Engineer: The target is an AsnC/Lrp ligand-binding domain protein from Chloroflexota, possibly just one domain of it: MKAHVLVKTQKMETANVVEVMRRVKGVVVADLTFGSYDAIAIVEAEDLNAPGRAIIREIRTLSGILDTITCLAVGATTPAGSR

The starting antibody Fv is: VH: EVKLVESGGGLVQPGGSLRLSCATSGFTFGNYGMAWVRQPPGKALEWLAFIRNKYYGETTDYSASVKGRFTISRDNSQSILYLQMNTLRAEDSATYYCARSVNPFGTLDYWGQGTLVTVSA VL: QVLMTQTPLSLPVSLGDQASISCRSSQSLRFNKNINALEWYLQKPGQSPKLLIYKASERDSGVPDRFSGSGSGTDFTLKISRVEAEDLGVYYCFQTLHLPYTFGGGTKLEIK

Structure prediction before any mutation:
Amino acid sequence: MKAHVLVKTQKMETANVVEVMRRVKGVVVADLTFGSYDAIAIVEAEDLNAPGRAIIREIRTLSGILDTITCLAVGATTPAGSR
Amino acid sequence: EVKLVESGGGLVQPGGSLRLSCATSGFTFGNYGMAWVRQPPGKALEWLAFIRNKYYGETTDYSASVKGRFTISRDNSQSILYLQMNTLRAEDSATYYCARSVNPFGTLDYWGQGTLVTVSA
Amino acid sequence: QVLMTQTPLSLPVSLGDQASISCRSSQSLRFNKNINALEWYLQKPGQSPKLLIYKASERDSGVPDRFSGSGSGTDFTLKISRVEAEDLGVYYCFQTLHLPYTFGGGTKLEIK
């Protein structure tokens, strides 16, 4: 299971939130982003049920986070133009 | 099921070289950081080297004891981690473990069974 | 580099006892105010190490709740509330804040 978590942070907290997300088990990437959201985390778990939801819930409860949107990754057949 | 299997250990003379391999399966290898950790017989664990996942550019870091002599590398297409060991010394004798990191920093959730390296004259 | 000191080196116990293992670091492992980059591993005889605790107090999945980690900064403790035979082995603390990352020297939990 692979998910992208888009994160909005409190003012001045983005670098801190990214460092904390990088310490969450199952977060294989966490980084700053441009645009409407301030950071992204890429989450891998063995399945979408309890393990995957626990990781996403752990992210949502981190100090400095205002909002998250979770996008589950589905297999893409044409990366350029996939929606 | 996540599997890590080290190979390539053996007996080697001081000054010699050896390449260890870690064959992996059961996870998307390129998304995970990987580490080598060694343990001399009857002694403590020693972290040696780390290579980051493809999203972090596969950058590497080493302990002072092996920097300049050992090279960690990965083949993401074959899902194999390597440790090239050059200029081997008696104090390099140990069981060598590969391990998977669940985060970009080196929290090591799955370990192989280890491969024994013996450096003796 | 960060020196990790574990005490005791050997901890003999009876089954059912509480056990307490200490780890001290030569530098603070706290980052981000509330997070400590400190982990605990158990190596059972003849086996590879296994992750027990990360971020000082977070149990890995499948780790029994009789294991608890605590501490902050430079002082950390692993407690086992009721020791079982499967808990015997060598415990290592490990820090991932300061490169190069370092293990403690180990604490052997054994039957007295």

How does it sit?

Analyst: All structures and outcomes here come from a prediction model, so real binding may differ. Numbering is sequential along each chain; H: and L: mark the heavy and light chains, and target residues have no prefix.

CDR-H1 and CDR-H2 meet the target's strands around K2, V28, V29 and E44. CDR-H3 lies against helix residues R22 and R23 and the loop at K25 and G26. The light chain covers the helix from N16 to R23 and forms salt bridges with K25 and E58.

Engineer: What does H:N103D do in CDR-H3?

Analyst: It ranks higher and is kept. Like the asparagine, the aspartate only grazes R22 and R23, but negative charge plausibly suits this basic patch. Elsewhere, H:D109 gains a salt bridge with K25 and L:K55 a hydrogen bond to the R23 backbone, while H:Y56 loses its bond to R22.

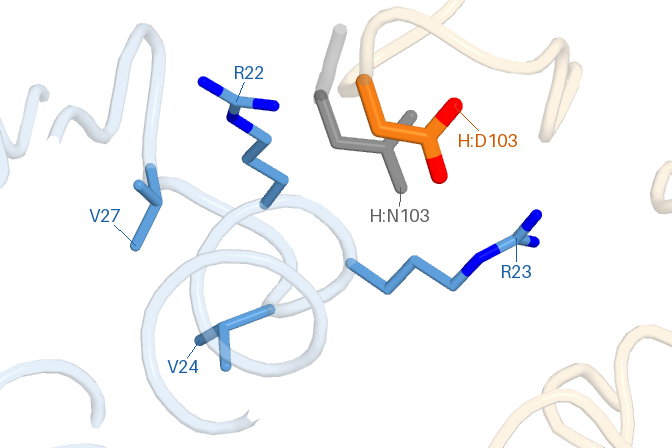
H:N103D beside R22, R23, V24 and V27, with the old side chain gray, the new one orange and target residues blue. Throughout, dashed lines are the polar contacts of just the one model drawn; only those that persist from model to model count as bonds in the text.

Engineer: And H:N31D, in CDR-H1?

Analyst: This variant ranks lower and is dropped. The asparagine touches V28 and hydrogen-bonds to E44. Aspartate makes a salt bridge with K2 but puts negative charge beside E44, which may outweigh the gain in this setting.

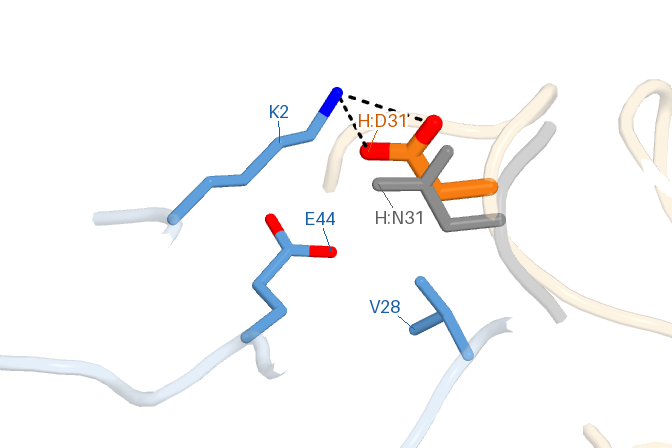
H:N31D with K2, V28 and E44.

Engineer: What about H:P104L in CDR-H3?

Analyst: It ranks higher, becoming the best design so far. Proline rests against R22. Leucine also reaches V28 and V29, hydrophobic partners that suit it, and has the backbone NH that proline lacks; a backbone hydrogen bond with R22 appears. H:Y56 also shifts from R22 to D31.

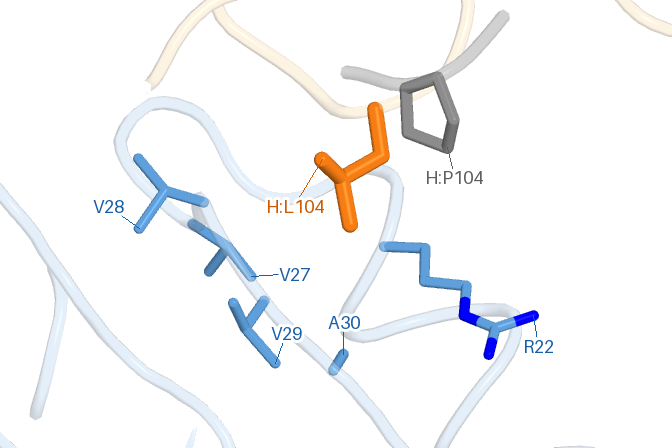
H:P104L with R22, V27, V28, V29 and A30.

Engineer: How does H:F105Y/L:A37D fare?

Analyst: The pair ranks higher, and both carry forward. Tyrosine keeps the ring's contact with R22 and R23 and adds a hydrogen bond to E19. In CDR-L1, aspartate forms a salt bridge with R23, which alanine hardly reaches. Some light-chain contact with V20 is lost. Both additions make chemical sense, but their contributions cannot be separated.

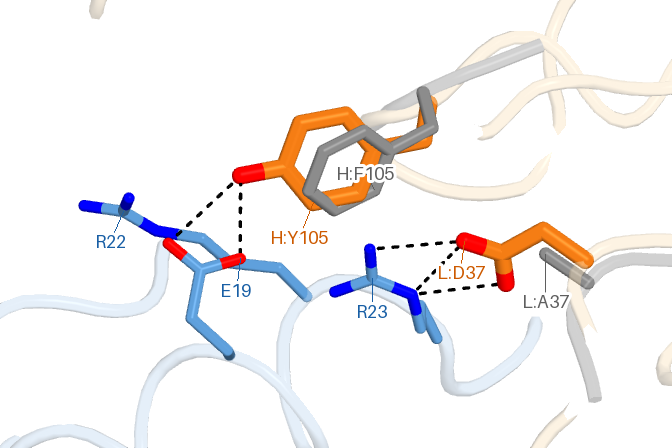
H:F105Y/L:A37D with E19, R22 and R23.

Engineer: What happens with H:T28S/L:N32S?

Analyst: It ranks about the same and is not kept. At H:28, serine's hydroxyl bonds to E44 just as threonine's does. The shorter side chain at L:32 loses the hydrogen bond to N16, suggesting that bond matters little.

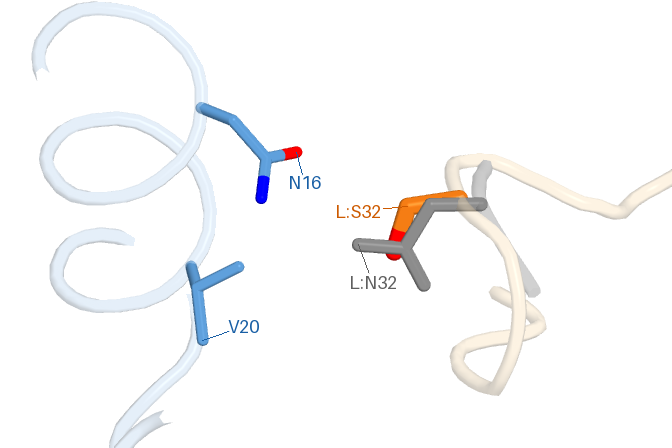
L:N32S with N16 and V20.

Engineer: And H:V102I, in CDR-H3?

Analyst: It ranks lower, so valine stays. Both residues lie against K25 and share a backbone hydrogen bond with G26. The contacts don't explain the drop, though the extra bulk may fit poorly.

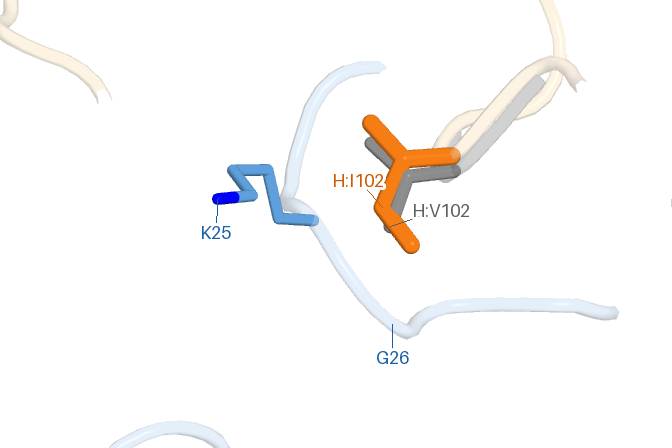
H:V102I with K25 and G26.

Engineer: What does H:Y56N do in CDR-H2?

Analyst: It ranks far lower and is discarded. Tyrosine covers V29 and D31 and hydrogen-bonds to D31 and the A30 backbone. Asparagine offers only a bond to the V28 backbone. The long ring with its polar tip seems well matched to this strand.

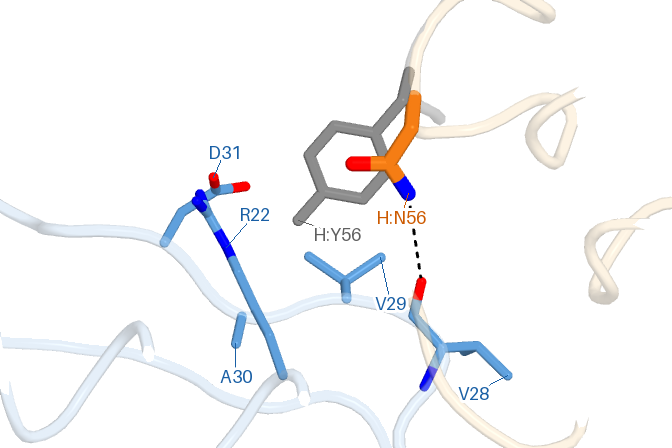
H:Y56N with R22, V28, V29, A30 and D31.

Engineer: How about H:N31F/H:N53D/L:F31Y/L:Y54K?

Analyst: That ranks far lower and is set aside. The model cannot place it reliably, so its contacts are unknown. The original residues engage V28 and E44 from H:31, the V28 backbone from H:53, E19 and R23 from L:31, and K25 from framework position L:54. Lysine beside K25 could be repulsive, but no single mutation can be blamed.

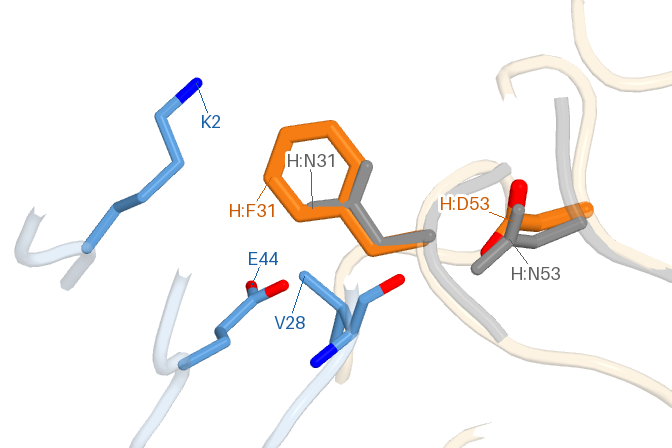
H:N31F/H:N53D, laid onto the earlier design's pose, with K2, V28 and E44.

Engineer: And L:E58Y, in CDR-L2?

Analyst: The ranking is essentially unchanged, and the mutation is not adopted. Neither side chain makes lasting contact with the target.

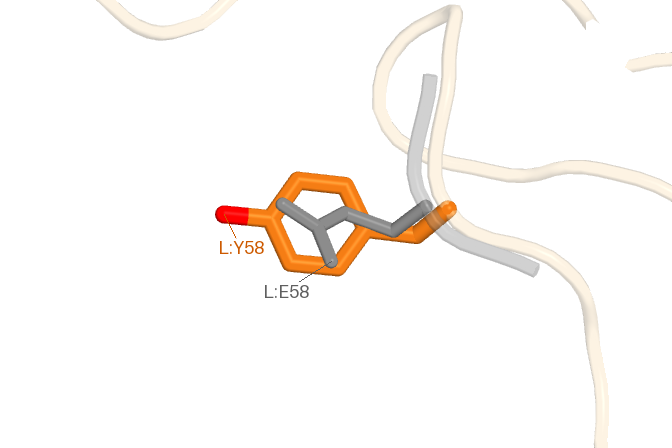
L:E58Y, with no target residue near enough to draw.

Engineer: What comes of H:L104D/L:D37E?

Analyst: It ranks far lower, with no trustworthy pose, and is dropped. Aspartate would put a charge where leucine meets V28 and V29, and the longer glutamate might misalign the R23 salt bridge. Either or both could be responsible.

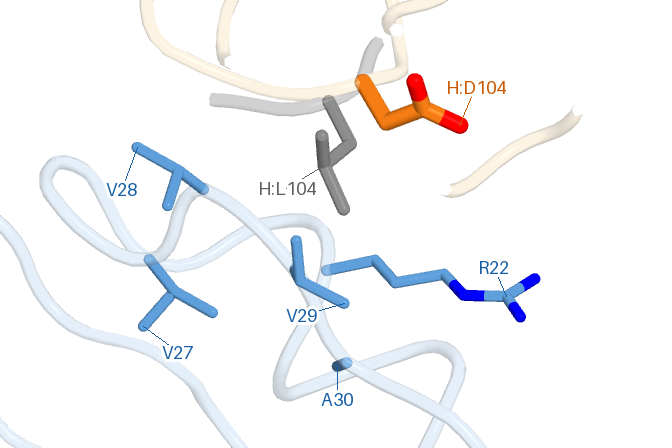
H:L104D with R22, V27, V28, V29 and A30.

Engineer: What about H:T28S alone?

Analyst: It ranks level with the best design so far, which stands. The hydrogen bond to E44 survives, so threonine's methyl group appears dispensable.

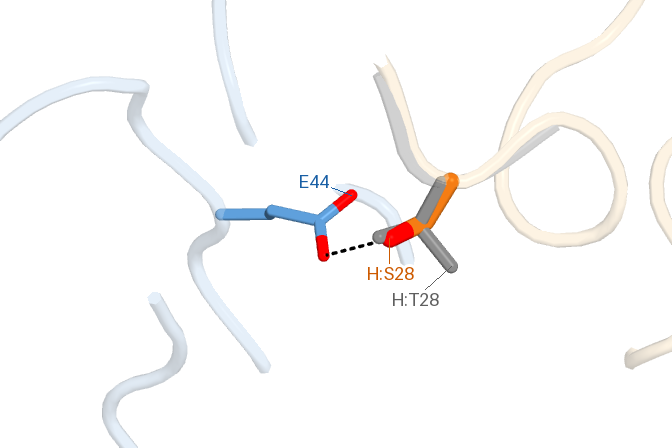
H:T28S with E44.

Engineer: And H:T28S/H:N31D/H:V102A/L:E58Y together?

Analyst: This variant ranks higher, and all four mutations are kept. H:D31 trades the E44 hydrogen bond for a salt bridge with K2, this time keeping V28 and showing no close approach to E44's charge. H:A102 preserves the K25 and G26 contacts, while H:S28 only skims E44 and L:Y58 only skims E58. H:K54 comes near the like-charged K2.

Individually, in earlier backgrounds, H:N31D ranks lower and H:T28S and L:E58Y are neutral. H:V102A is never seen alone, so the gain could come from it or from the combination.

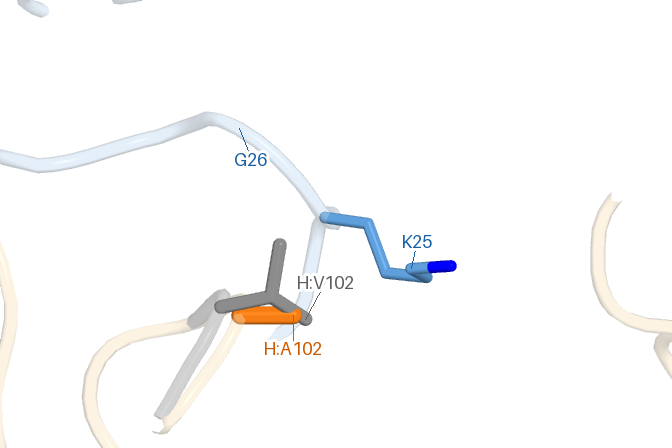
H:V102A with K25 and G26.

Engineer: How does H:D31I/H:Y56W do?

Analyst: It ranks far lower and is not kept. Isoleucine retains V28 but cannot pair with K2. Tryptophan leans against R22, giving up tyrosine's contacts with V29, A30 and D31. H:Y55 and L:N32 lose their hydrogen bonds too. This fits a preference for tyrosine at H:56, though the mutations are not separated.

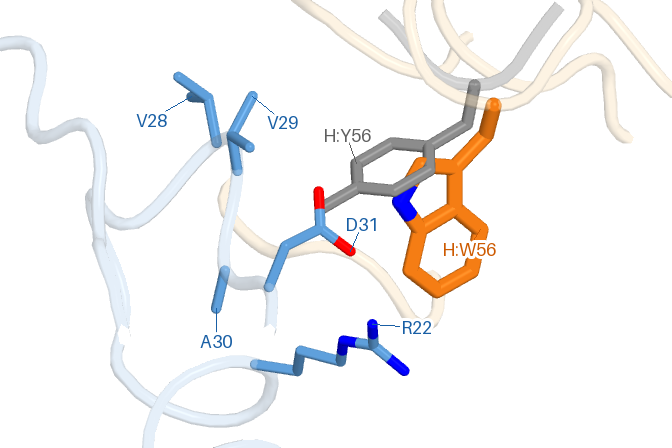
H:Y56W with R22, V28, V29, A30 and D31.

Engineer: What about H:Y32G/L:Y58W?

Analyst: It ranks lower, leaving the best design so far in place. Glycine removes the CDR-H1 ring that lies against V28 and hydrogen-bonds to E44. Tryptophan, like tyrosine, scarcely meets E58, although L:K55 loses its salt bridge there. The missing ring is a plausible but unproven cause.

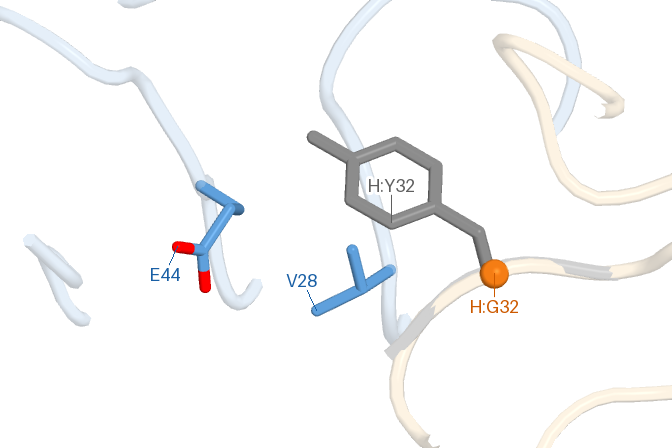
H:Y32G with V28 and E44.

Engineer: And H:Y55I/L:N32G/L:D37S/L:Y58F?

Analyst: This one ranks far lower and is dropped. Isoleucine in CDR-H2 keeps V29 but loses the hydrogen bond to K2. Glycine gives up the N16 bond, serine reduces the R23 salt bridge to a hydrogen bond, and phenylalanine remains marginal to E58. Since L:N32S is tolerated, the losses at K2 and R23 look more important.

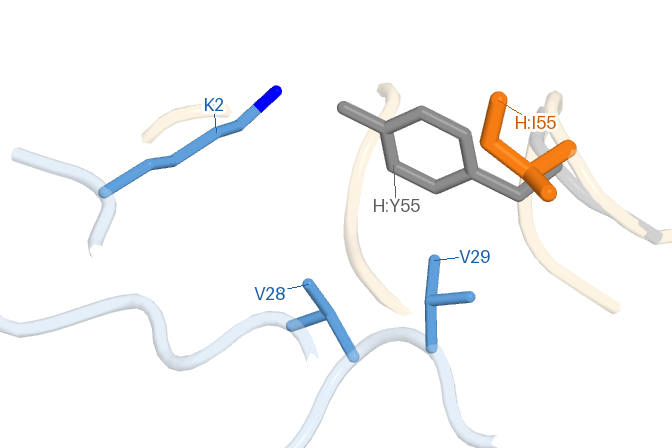
H:Y55I with K2, V28 and V29.

Engineer: Which design is best overall?

Analyst: It is H:T28S/H:N31D/H:V102A/H:N103D/H:P104L/H:F105Y/L:A37D/L:E58Y, which ranks far higher than the start and has a confidently predicted interface: VH: EVKLVESGGGLVQPGGSLRLSCATSGFSFGDYGMAWVRQPPGKALEWLAFIRNKYYGETTDYSASVKGRFTISRDNSQSILYLQMNTLRAEDSATYYCARSADLYGTLDYWGQGTLVTVSA VL: QVLMTQTPLSLPVSLGDQASISCRSSQSLRFNKNINDLEWYLQKPGQSPKLLIYKASYRDSGVPDRFSGSGSGTDFTLKISRVEAEDLGVYYCFQTLHLPYTFGGGTKLEIK

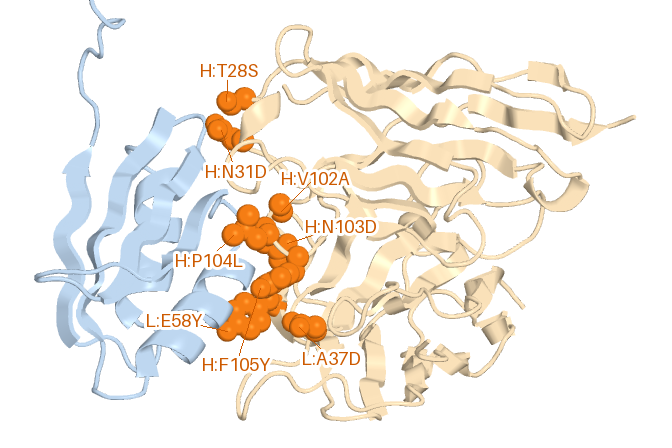
The final complex, with the target pale blue, the binder pale orange and side chains that differ from the start as orange spheres.

Engineer: So what does this target want from a binder?

Analyst: The predictions favor acidic residues around R22 and R23, at H:103 and probably L:37, with tyrosine at H:105 reaching E19. Across R22, V28 and V29, they favor hydrophobic leucine at H:104. Along the strands, tyrosines combine packing with hydrogen bonds, most clearly at H:56 and probably at H:32 and H:55. A small residue seems to suit H:102, while aspartate at H:31 depends on context. H:28, L:32 and L:58 look tolerant.

They disfavor replacing H:Y56, enlarging H:102 and crowding E44 with negative charge. Less certainly, because those mutations come in groups, they argue against charging H:104 or disturbing the salt bridge from L:D37 to R23.